Client: How does a small protein grip a surface where oily helical side chains lie beside charged groups and exposed loop backbone? That is the problem at this site on a metalloendopeptidase from Ancylostoma, and I am starting from a 72-residue minibinder.

The target sequence is: MFRCKSSIGRLPSGNQLQLEASREGTCVIKRIVIHELMHIIGIGHEHSRQDRDKYVKIHWENIEEGRRDYFEKDYNADTYGIPYNFYSIMHFAKNTFAKDNAITIETIEKKYQDIIGKQELPTKDDYRKICLMYGCEKCAAENMEK

The starting binder is: QPRKISKERAERIIKMAIRLLKEEEEEDDDDDDDEEAIEFLKQMLELLKEIAKKNGINLDHYEASIEALLNQ

Here is the predicted structure of the unmutated complex.
């Protein structure tokens, strides 16, 4: 069990994460750990795709000072032909880095507005992206297909 | 075309996954959410093991730990 609450689990990149798993009173938030593992593997944010503007609108005026870089497109990122994934564990929530609980990411289709950023586990397509990135012959995400 | 992963990065991921899986074994739990996270970590270990092999990265130091965790 990840014995985690939100109060301590807001760790940056993986450097500090190694210290926490064994320490008394230290908490590791499952979603954050998985998200950071995906970054270490080489997977970027879903909303940073070059085609993101077909799916979401960024409210730049609502982003905390100094955090705008997190919303820039990654022009070097490859989508590997995988469709835009609103359920990706790498997708920000509607209010990530928002001033005063404003909205920073608005989905064009309203049905996804409260879905983004709430996933606890990688989706099949998150796994497929890893497989395609490294040329794996058997994709681990196949077992998630139903 | 496939991306390569450095040995240092691969070891960071493997060590982190092994540590998290061992912490779950030592805790008194039966939470379904934890079971899904454990399955993710096992799938990640399987995938990383394959990636390391394709990149010529020697993981023999971790092999026994990886296999023990994957066969539970």
């Amino acid at each position: 069990m990840f014995r985690c609450k939100s109060s301590i689990g807001r760790l940056p990149s993986g450097n500090q994460l190694q210290l926490e798993a064994s320490r008394e009173g230290t908490c590791v938030i499952k979603r954050i750990v998985i998200h950071e593992l995906m970054h270490i593997i080489g997977i970027g944010h879903e909303h940073s795709r070059q085609d993101r503007d077909k799916y979401v609108k960024i409210h730049w005026e609502n982003i905390e000072e100094g955090r705008r870089d997190y919303f820039e497109k990654d022009y070097n990122a490859d989508t590997y032909g995988i469709p835009y994934n609103f359920y990706s564990i790498m997708h920000f929530a509607k209010n990530t880095f928002a001033k005063d609980n404003a909205i920073t990411i608005e989905t064009i289709e309203k049905k996804y507005q409260d879905i983004i950023g709430k996933q606890e586990l990688p989706t099949k397509d998150d796994y497929r992206k890893i497989c395609l990135m490294y040329g794996c012959e058997k994709c681990a995400a196949e077992n998630m297909e139903k | 075309q496939p991306r390569k992963i450095s040995k240092e990065r691969a070891e960071r991921i493997i060590k982190m996954a092994i540590r998290l899986l061992k912490e779950e074994e030592e805790e008194d739990d039966d939470d379904d959410d934890d079971e899904e996270a454990i399955e993710f970590l096992k799938q990640m270990l399987e995938l990383l093991k394959e990636i390391a092999k394709k990149n010529g990265i020697n993981l023999d130091h971790y092999e026994a730990s990886i296999e023990a965790l994957l066969n539970q």

Consultant: It has to cover the oily parts while leaving polar groups a partner or access to water. Nothing here is measured in a lab: both the structures and the effect of each replacement are computed. Replacements are always in the binder, and we'll mark the target's residues as such.

Client: The first round makes Pro2→Asn, Arg19→His, Asp29→Trp and Glu50→Leu. Pro2 rests on target Tyr134 and Gly135, while Glu50 touches target Cys136 and hydrogen-bonds to the backbone of target Glu137. The other two have no steady contact. Would you expect this to help the binder engage?

Consultant: No, it should hinder engagement, so the starting design stays. The variant has no reliable pose. Disturbing two contacts with the same target loop may be the cause, but no single replacement can be blamed.

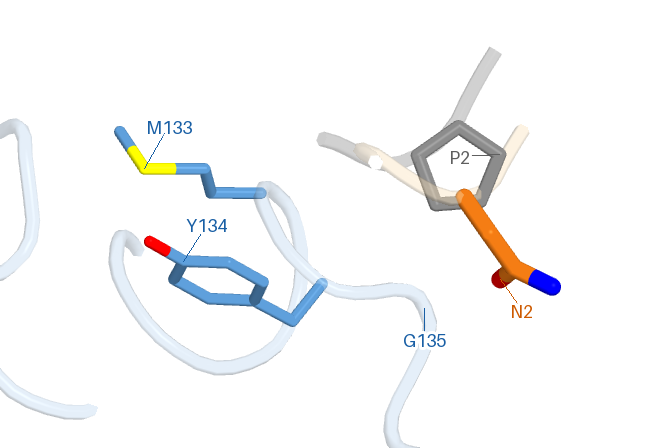
Pro2→Asn beside target Met133, Tyr134 and Gly135, with the old side chain gray, the new one orange and the target's residues blue. These views use one predicted model apiece and draw its polar contacts as dashes; a bond that most other predictions lack is treated as absent in the text.

Client: Next come Lys4→Glu, Glu36→His, Leu47→Ala and Lys54→Glu. Lys4 grazes target Tyr134. In helix 2, Glu36 meets target Leu121, Leu47 covers target Ile130, Cys131 and Cys136, and Lys54 hydrogen-bonds to the backbone of target Gly135. Any binding benefit?

Consultant: None. The set is a large predicted liability, with no dependable placement on the target. Alanine removes oily bulk and glutamate cannot donate lysine's hydrogen bond, so either could contribute.

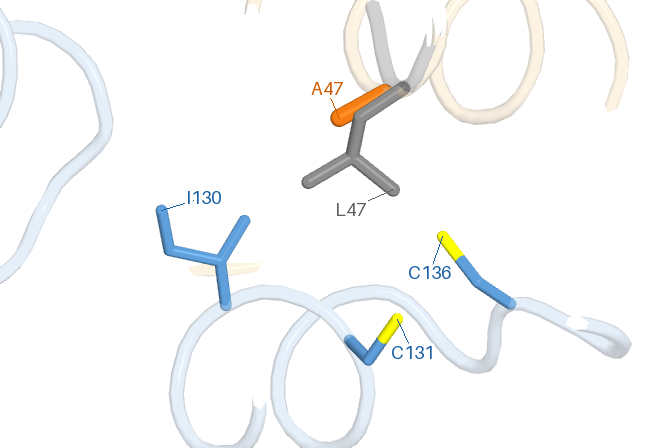
Leu47→Ala, laid onto the earlier design's pose, near target Ile130, Cys131 and Cys136.

Client: Glu27→Arg in helix 1 and Asp31→Asn in the following loop replace residues with no lasting target contact. Where does this variant stand against the best design so far?

Consultant: About level in predicted binding, and it is not kept. Arg27 only brushes target Lys5 and Asn31 finds no partner, which suggests that these charges matter little.

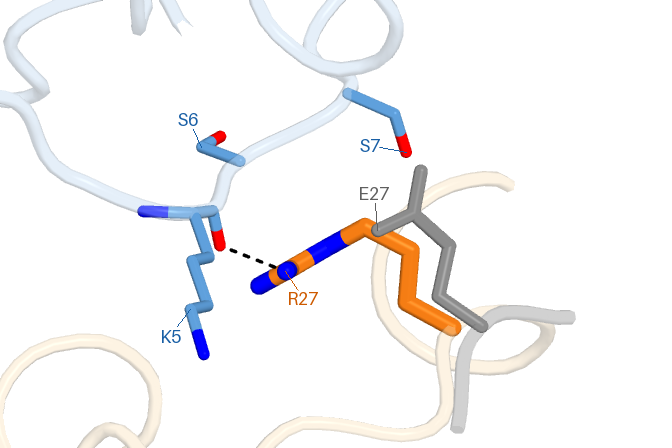
Glu27→Arg near target Lys5, Ser6 and Ser7, with the old binder laid onto the new pose.

Client: In helix 2, Met44 lies against target Ile41, and Lys54 has its bond to target Gly135. Tell me if Met44→Phe with Lys54→Arg compromises binding.

Consultant: It doesn't; predicted binding strengthens, and both are carried forward. The pose shifts, and Phe44 spans target Leu37 and Ile41. Arg54 keeps the hydrogen bond and also leans on target Gly135 and Cys136. A broad ring plausibly covers the oily patch better, though the gain could come from either replacement.

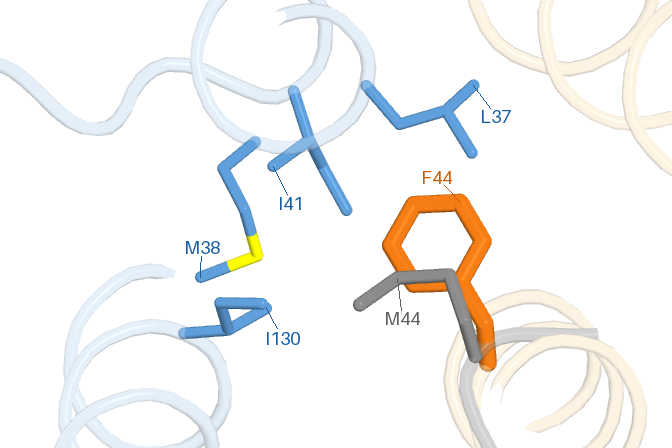
Met44→Phe among target Leu37, Met38, Ile41 and Ile130.

Client: Now take Pro2→Tyr, Arg3→His, Arg9→Lys and Gln43→Met. Pro2 sits on target Tyr134 and Gly135. Arg3 lies along target Met133 and Tyr134, with a backbone-to-backbone hydrogen bond to the former. Arg9 bonds to the backbone of target Ile40, and Gln43 grazes target Tyr127. Characterise the effect.

Consultant: Neutral: modelled binding is essentially unaltered, and the set is dropped. Tyr2 and His3 preserve the old contacts, with His3 adding a hydrogen bond to target Tyr80. Met43 settles on target Tyr127, while Lys9 touches target Ile40 without the bond. Gains and losses may cancel.

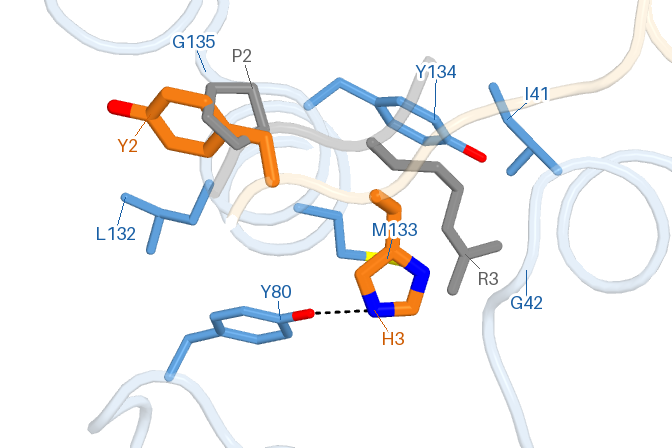
Arg3→His and Pro2→Tyr near target Tyr80, Met133, Tyr134 and Gly135.

Client: Would you expect Pro2→Tyr with Arg3→Pro to help, where the old pair runs along target Met133 to Gly135?

Consultant: No, it should hinder engagement. Both still touch that stretch, but the backbone bond to target Met133 disappears. The pose shifts, Arg9 loses its bond to target Ile40, and binder Ile51 leaves target Cys136. Proline has no backbone NH to donate, making it the likelier cause.

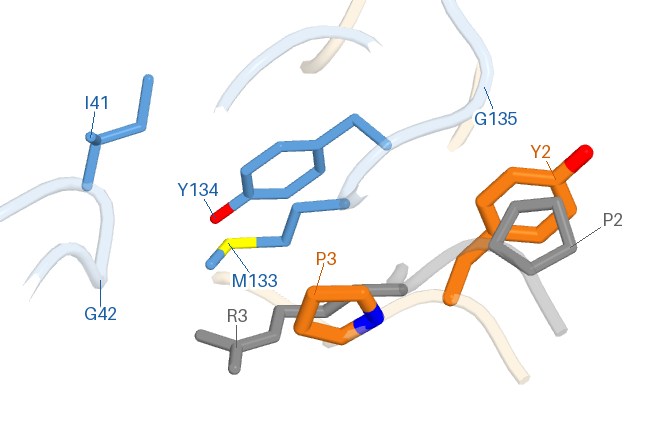
Pro2→Tyr and Arg3→Pro beside target Met133, Tyr134 and Gly135.

Client: Phe44 covers target Leu37 and Ile41. Any binding benefit from Phe44→Gln alone?

Consultant: None. It is a severe predicted liability, and no credible pose remains. A polar amide probably pays to shed water here and finds nothing to bond with among those oily side chains.

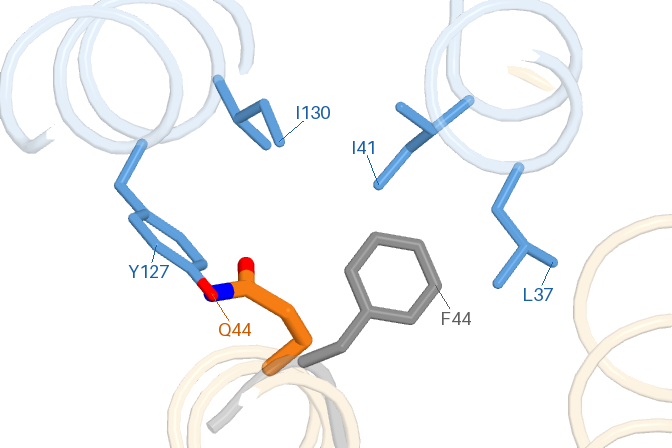
Phe44→Gln, laid onto the earlier design's pose, near target Leu37, Ile41, Tyr127 and Ile130.

Client: Asp33, early in helix 2, just reaches target Lys30. Where does Asp33→Tyr stand against the best design so far?

Consultant: Roughly level in the prediction, so aspartate stays. Tyr33 makes no steady contact, and presumably a ring adds nothing without a surface to cover.

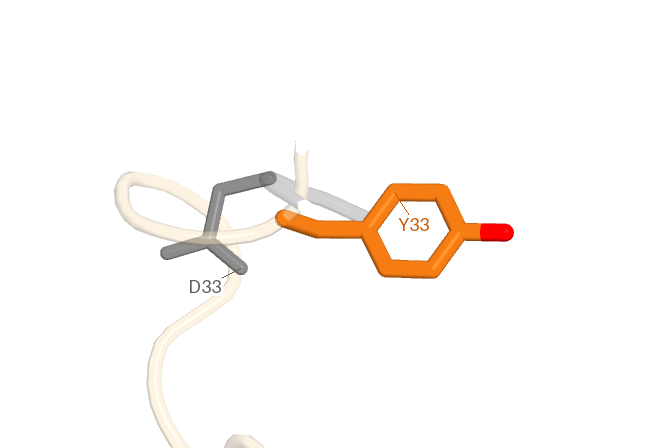
Asp33→Tyr, with no target residue close enough to be drawn.

Client: This round combines Pro2→Tyr, Arg12→Leu, Asp33→Ser and Ser65→Glu. Pro2 rests on target Tyr134 and Gly135, Arg12 in helix 1 skims target Ile40, Asp33 skims target Lys30, and Ser65 in helix 3 has no partner on the target. Tell me if this compromises binding.

Consultant: It doesn't; binding is predicted to strengthen, and all four are kept. Leu12 now nestles against target Ile40, while the other three behave much like their predecessors. Elsewhere, binder Glu24 gains contact with target Lys30 and Leu47 with target Tyr127, while Glu36 leaves target Leu121. Leucine against isoleucine is an attractive explanation, but it is not isolated.

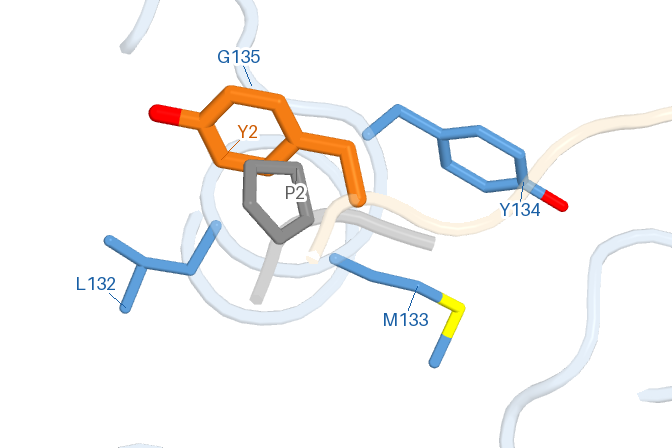
Pro2→Tyr beside target Leu132, Met133, Tyr134 and Gly135.

Client: Ala17 in helix 1 lightly touches target Leu37. Characterise the effect of Ala17→Ser.

Consultant: Favourable: computed binding improves, and serine is carried forward. It touches target Leu37 just as lightly, so the contacts don't explain the gain.

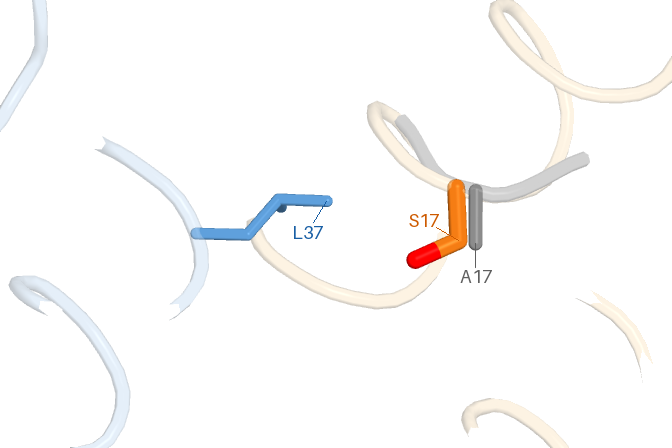
Ala17→Ser next to target Leu37.

Client: Arg3 has its backbone bond to target Met133, and Asp34 in helix 2 forms a salt bridge with target Lys30. Would you expect Arg3→Pro with Asp34→Asn to help?

Consultant: No, it should greatly hinder engagement. Pro3 stays in contact without the bond, and uncharged Asn34 only grazes the lysine. Binder Met16 also trades target Ile40 for target Leu19, and Ile51 leaves target Cys136. Losing two separate polar anchors may loosen the whole interface.

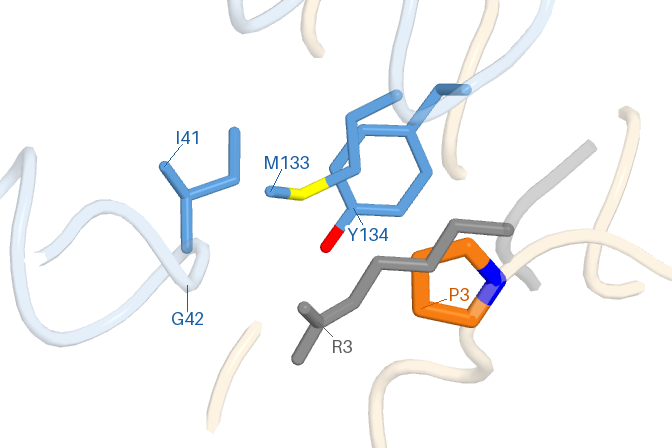
Arg3→Pro near target Ile41, Gly42, Met133 and Tyr134.

Client: Consider Ile5→Phe, Ala37→Asp, Phe40→Val and Leu47→Val. Ile5 touches target Tyr134, and Ala37 grazes target Lys30 and Leu121. Phe40 covers target Ile34 and Pro122, and Leu47 covers target Tyr127, Ile130, Cys131 and Cys136. Any binding benefit?

Consultant: None. The predicted loss is large, even though Phe5 keeps its contact and Asp37 gains a salt bridge to target Lys30. Val40 moves to target Leu121 and Tyr127, Val47 exchanges target Cys136 for target Ala140, and helix 1 loses contacts with target Leu37 and Ile40. The valines may be too short to maintain the original fit.

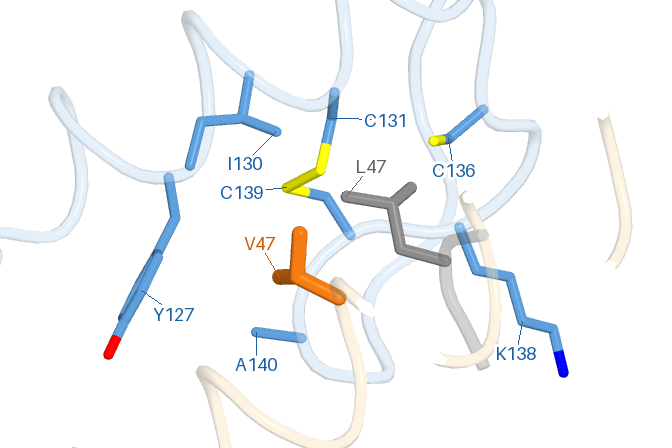
Leu47→Val among target Tyr127, Ile130, Cys131, Cys136 and Ala140.

Client: Next are Arg3→Thr, Arg9→Leu, Glu46→Gln and Leu47→Tyr. The arginines bond to the backbone of target Met133 and Ile40 respectively, Glu46 forms a salt bridge with target Lys138, and Leu47 occupies the patch around target Ile130. Where does this variant stand?

Consultant: Far behind the best design so far in predicted binding, with no trustworthy pose. Leucine's side chain cannot hydrogen-bond, glutamine lacks the charge, and tyrosine may crowd the patch. Their shares cannot be separated.

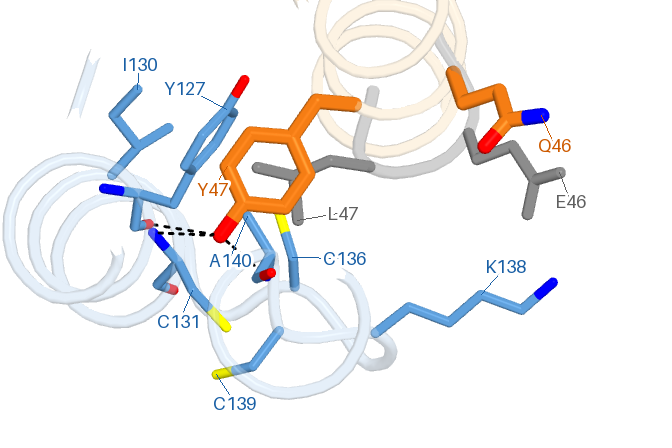
Leu47→Tyr and Glu46→Gln near target Tyr127, Ile130, Cys136 and Lys138.

Client: Tell me if Arg3→Pro compromises binding by itself, given that Arg3 lies on target Met133 and Tyr134 and makes that backbone bond.

Consultant: Yes, predicted binding is badly compromised. Pro3 touches both residues, but the bond is gone. Further away, binder Leu20 leaves target Ile34, Glu50 loses its bond to target Glu137, and Ile51 leaves target Cys136. Proline alone is enough to do the harm, probably because the backbone pairing helps align the rest of the binder.

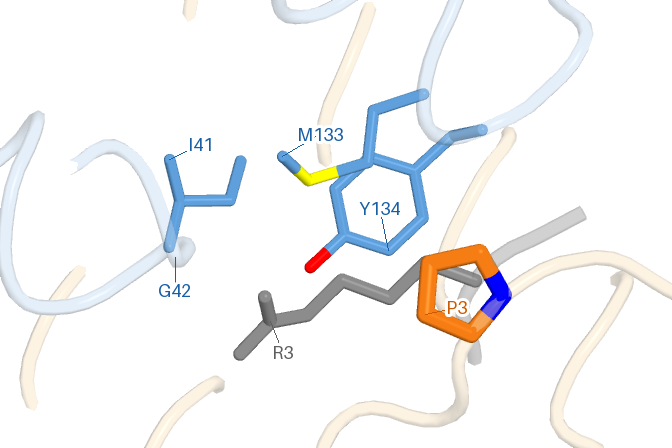
Arg3→Pro beside target Ile41, Gly42, Met133 and Tyr134.

Client: Asp28, in the loop after helix 1, has no stable target contact. Characterise the effect of Asp28→Gly.

Consultant: Neutral: expected binding is about the same, and the replacement is not kept. Gly28 makes no steady contact either, so this side chain seems dispensable for binding.

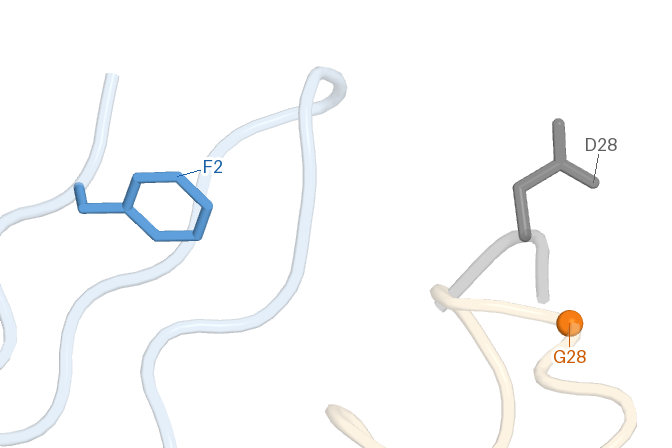
Asp28→Gly near target Phe2.

Client: Now come Tyr2→Asp, Arg3→Asp, Ile13→Leu and Glu50→Val. Tyr2 and Arg3 hold target Met133 to Gly135, Ile13 in helix 1 meets target Leu37, Ile40 and Ile41, and Glu50 engages target Cys136 and Glu137. Would you expect these to help?

Consultant: No, they should hinder engagement severely. The pose shifts and neither aspartate holds the target. Val50 still touches target Cys136 but loses the hydrogen bond, while Leu13 keeps isoleucine's partners. Release of the binder's N-terminal loop is a likely contributor, since short acidic side chains are poorly suited to covering a tyrosine ring.

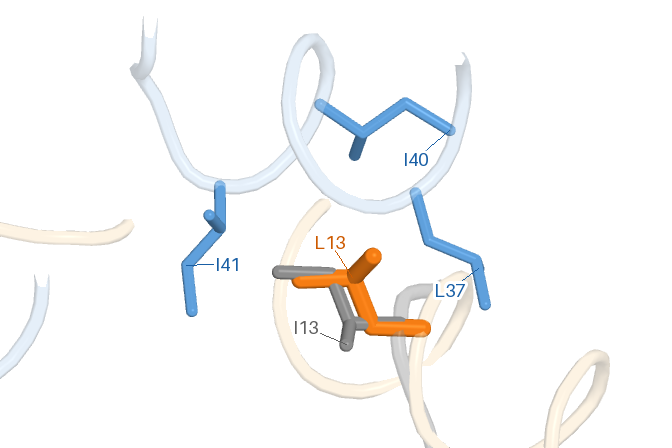
Ile13→Leu against target Leu37, Ile40 and Ile41.

Client: Ile13 sits on those same three oily residues, and Glu39 in helix 2 has no regular target contact. Any binding benefit from Ile13→Ala with Glu39→Arg?

Consultant: Yes, a predicted benefit, and both are kept. Ala13 only skims the trio, and Arg39 has no steady partner. However, binder Arg19 now reaches target Leu19, and Glu36 regains target Leu121. A smaller side chain might let the helices settle differently, or the charge reversal might help; the local contacts don't decide it.

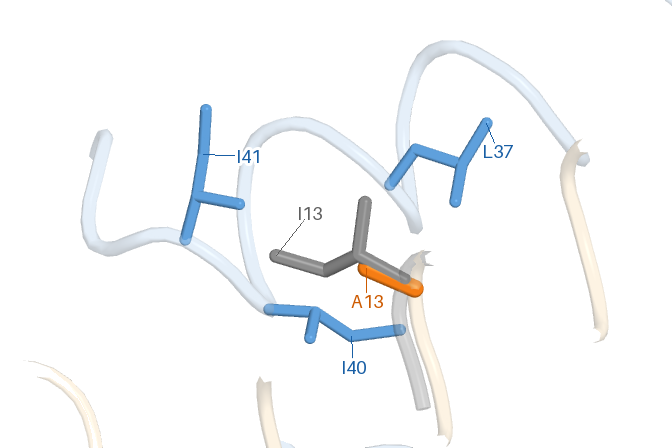
Ile13→Ala against target Leu37, Ile40 and Ile41.

Client: This round has Glu24→Leu, Asp30→Glu, Glu36→Gly and Gln43→Met. Glu24 in helix 1 forms a salt bridge with target Lys30, loop residue Asp30 has no steady contact, Glu36 rests on target Leu121, and Gln43's backbone hydrogen-bonds to target Tyr127. Where does the variant stand?

Consultant: Ahead in predicted binding, so it becomes the best design so far. Met43 keeps the backbone bond and also lies against target Tyr127. Leu24 touches target Lys30 without a salt bridge, Gly36 scarcely reaches target Leu121, Glu30 stays free, and Arg19 leaves target Leu19. Methionine suits an aromatic ring and leucine suits lysine's hydrocarbon stem, so both may help, though Met43 also appears in an earlier neutral set.

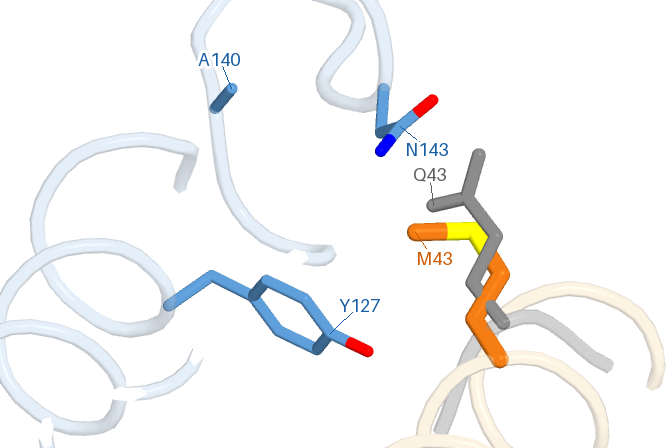
Gln43→Met near target Tyr127, Ala140 and Asn143.

Client: Arg3 now touches target Gly42, Met133 and Tyr134 and retains its backbone bond, while Leu47 covers target Tyr127, Ile130, Cys136 and Cys139. Characterise the effect of Arg3→Pro with Leu47→Ala.

Consultant: Unfavourable: modelled binding suffers, and neither is kept. Pro3 loses the bond and its contact with target Gly42, Ala47 merely grazes target Cys136, and binder Ile5 leaves target Tyr134. New contacts elsewhere, including a bond from Arg9 to the backbone of target His39, apparently cannot compensate.

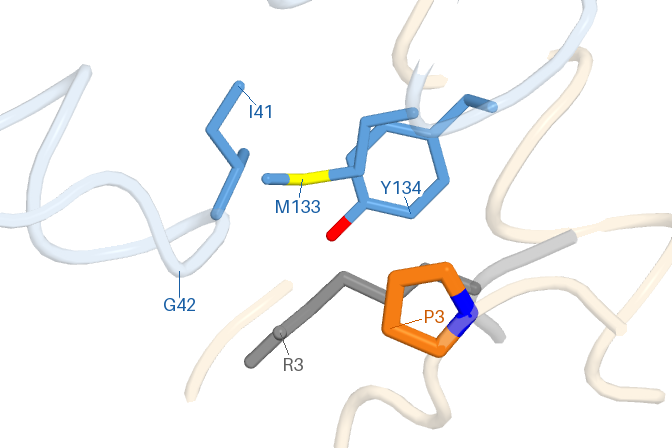
Arg3→Pro alongside target Ile41, Gly42, Met133 and Tyr134.

Client: Which design is best overall?

Consultant: The one from the round that introduces Leu24, Glu30, Gly36 and Met43. Its predicted binding is far better than the starting design's, and its interface is modelled with confidence.

Its sequence is: QYRKISKERAELAIKMSIRLLKELEEEDDEDDSDEGAIRFLKMFLELLKEIAKRNGINLDHYEAEIEALLNQ

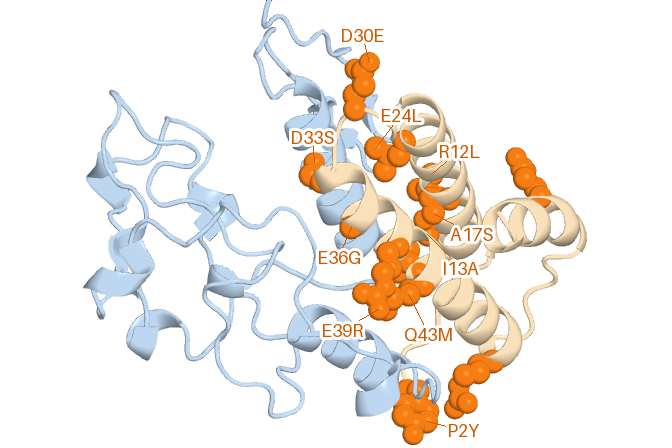
The whole final complex, with the target pale blue, the binder pale orange and the side chains that differ from the start as orange spheres.

Client: What does this target want from a binder?

Consultant: The predictions favour an oily centre carried by helix 2. The clearest case is a large hydrophobic residue at position 44, with phenylalanine covering target Leu37 and Ile41. Phe40 against target Ile34 and Pro122, Met43 on target Tyr127, and Leu47 by target Ile130 and Cys136 extend that surface, though their evidence comes from combined replacements. Helix 1 adds Leu12, Met16, Leu20 and Leu24, accepts a small residue at 13, and does better with serine than alanine at 17.

Around that centre, they favour polar anchors. Position 3 should be able to pair its backbone with target Met133, as arginine and histidine both do, while Tyr2 and Ile5 cover target Tyr134. Binder Arg9, Glu50 and Arg54 use long polar side chains to reach the target's backbone, and Asp34 offers a negative charge to target Lys30.

The predictions argue most directly against proline at binder position 3 and glutamine at 44. Less directly, they discourage acidic residues at 2 and 3, shrinking 40 or 47, and giving up the polar anchors. Replacements at 27, 28, 31 and 33 show no clear effect of their own, so the priority is a well-filled oily centre with the backbone hydrogen bonds around it intact.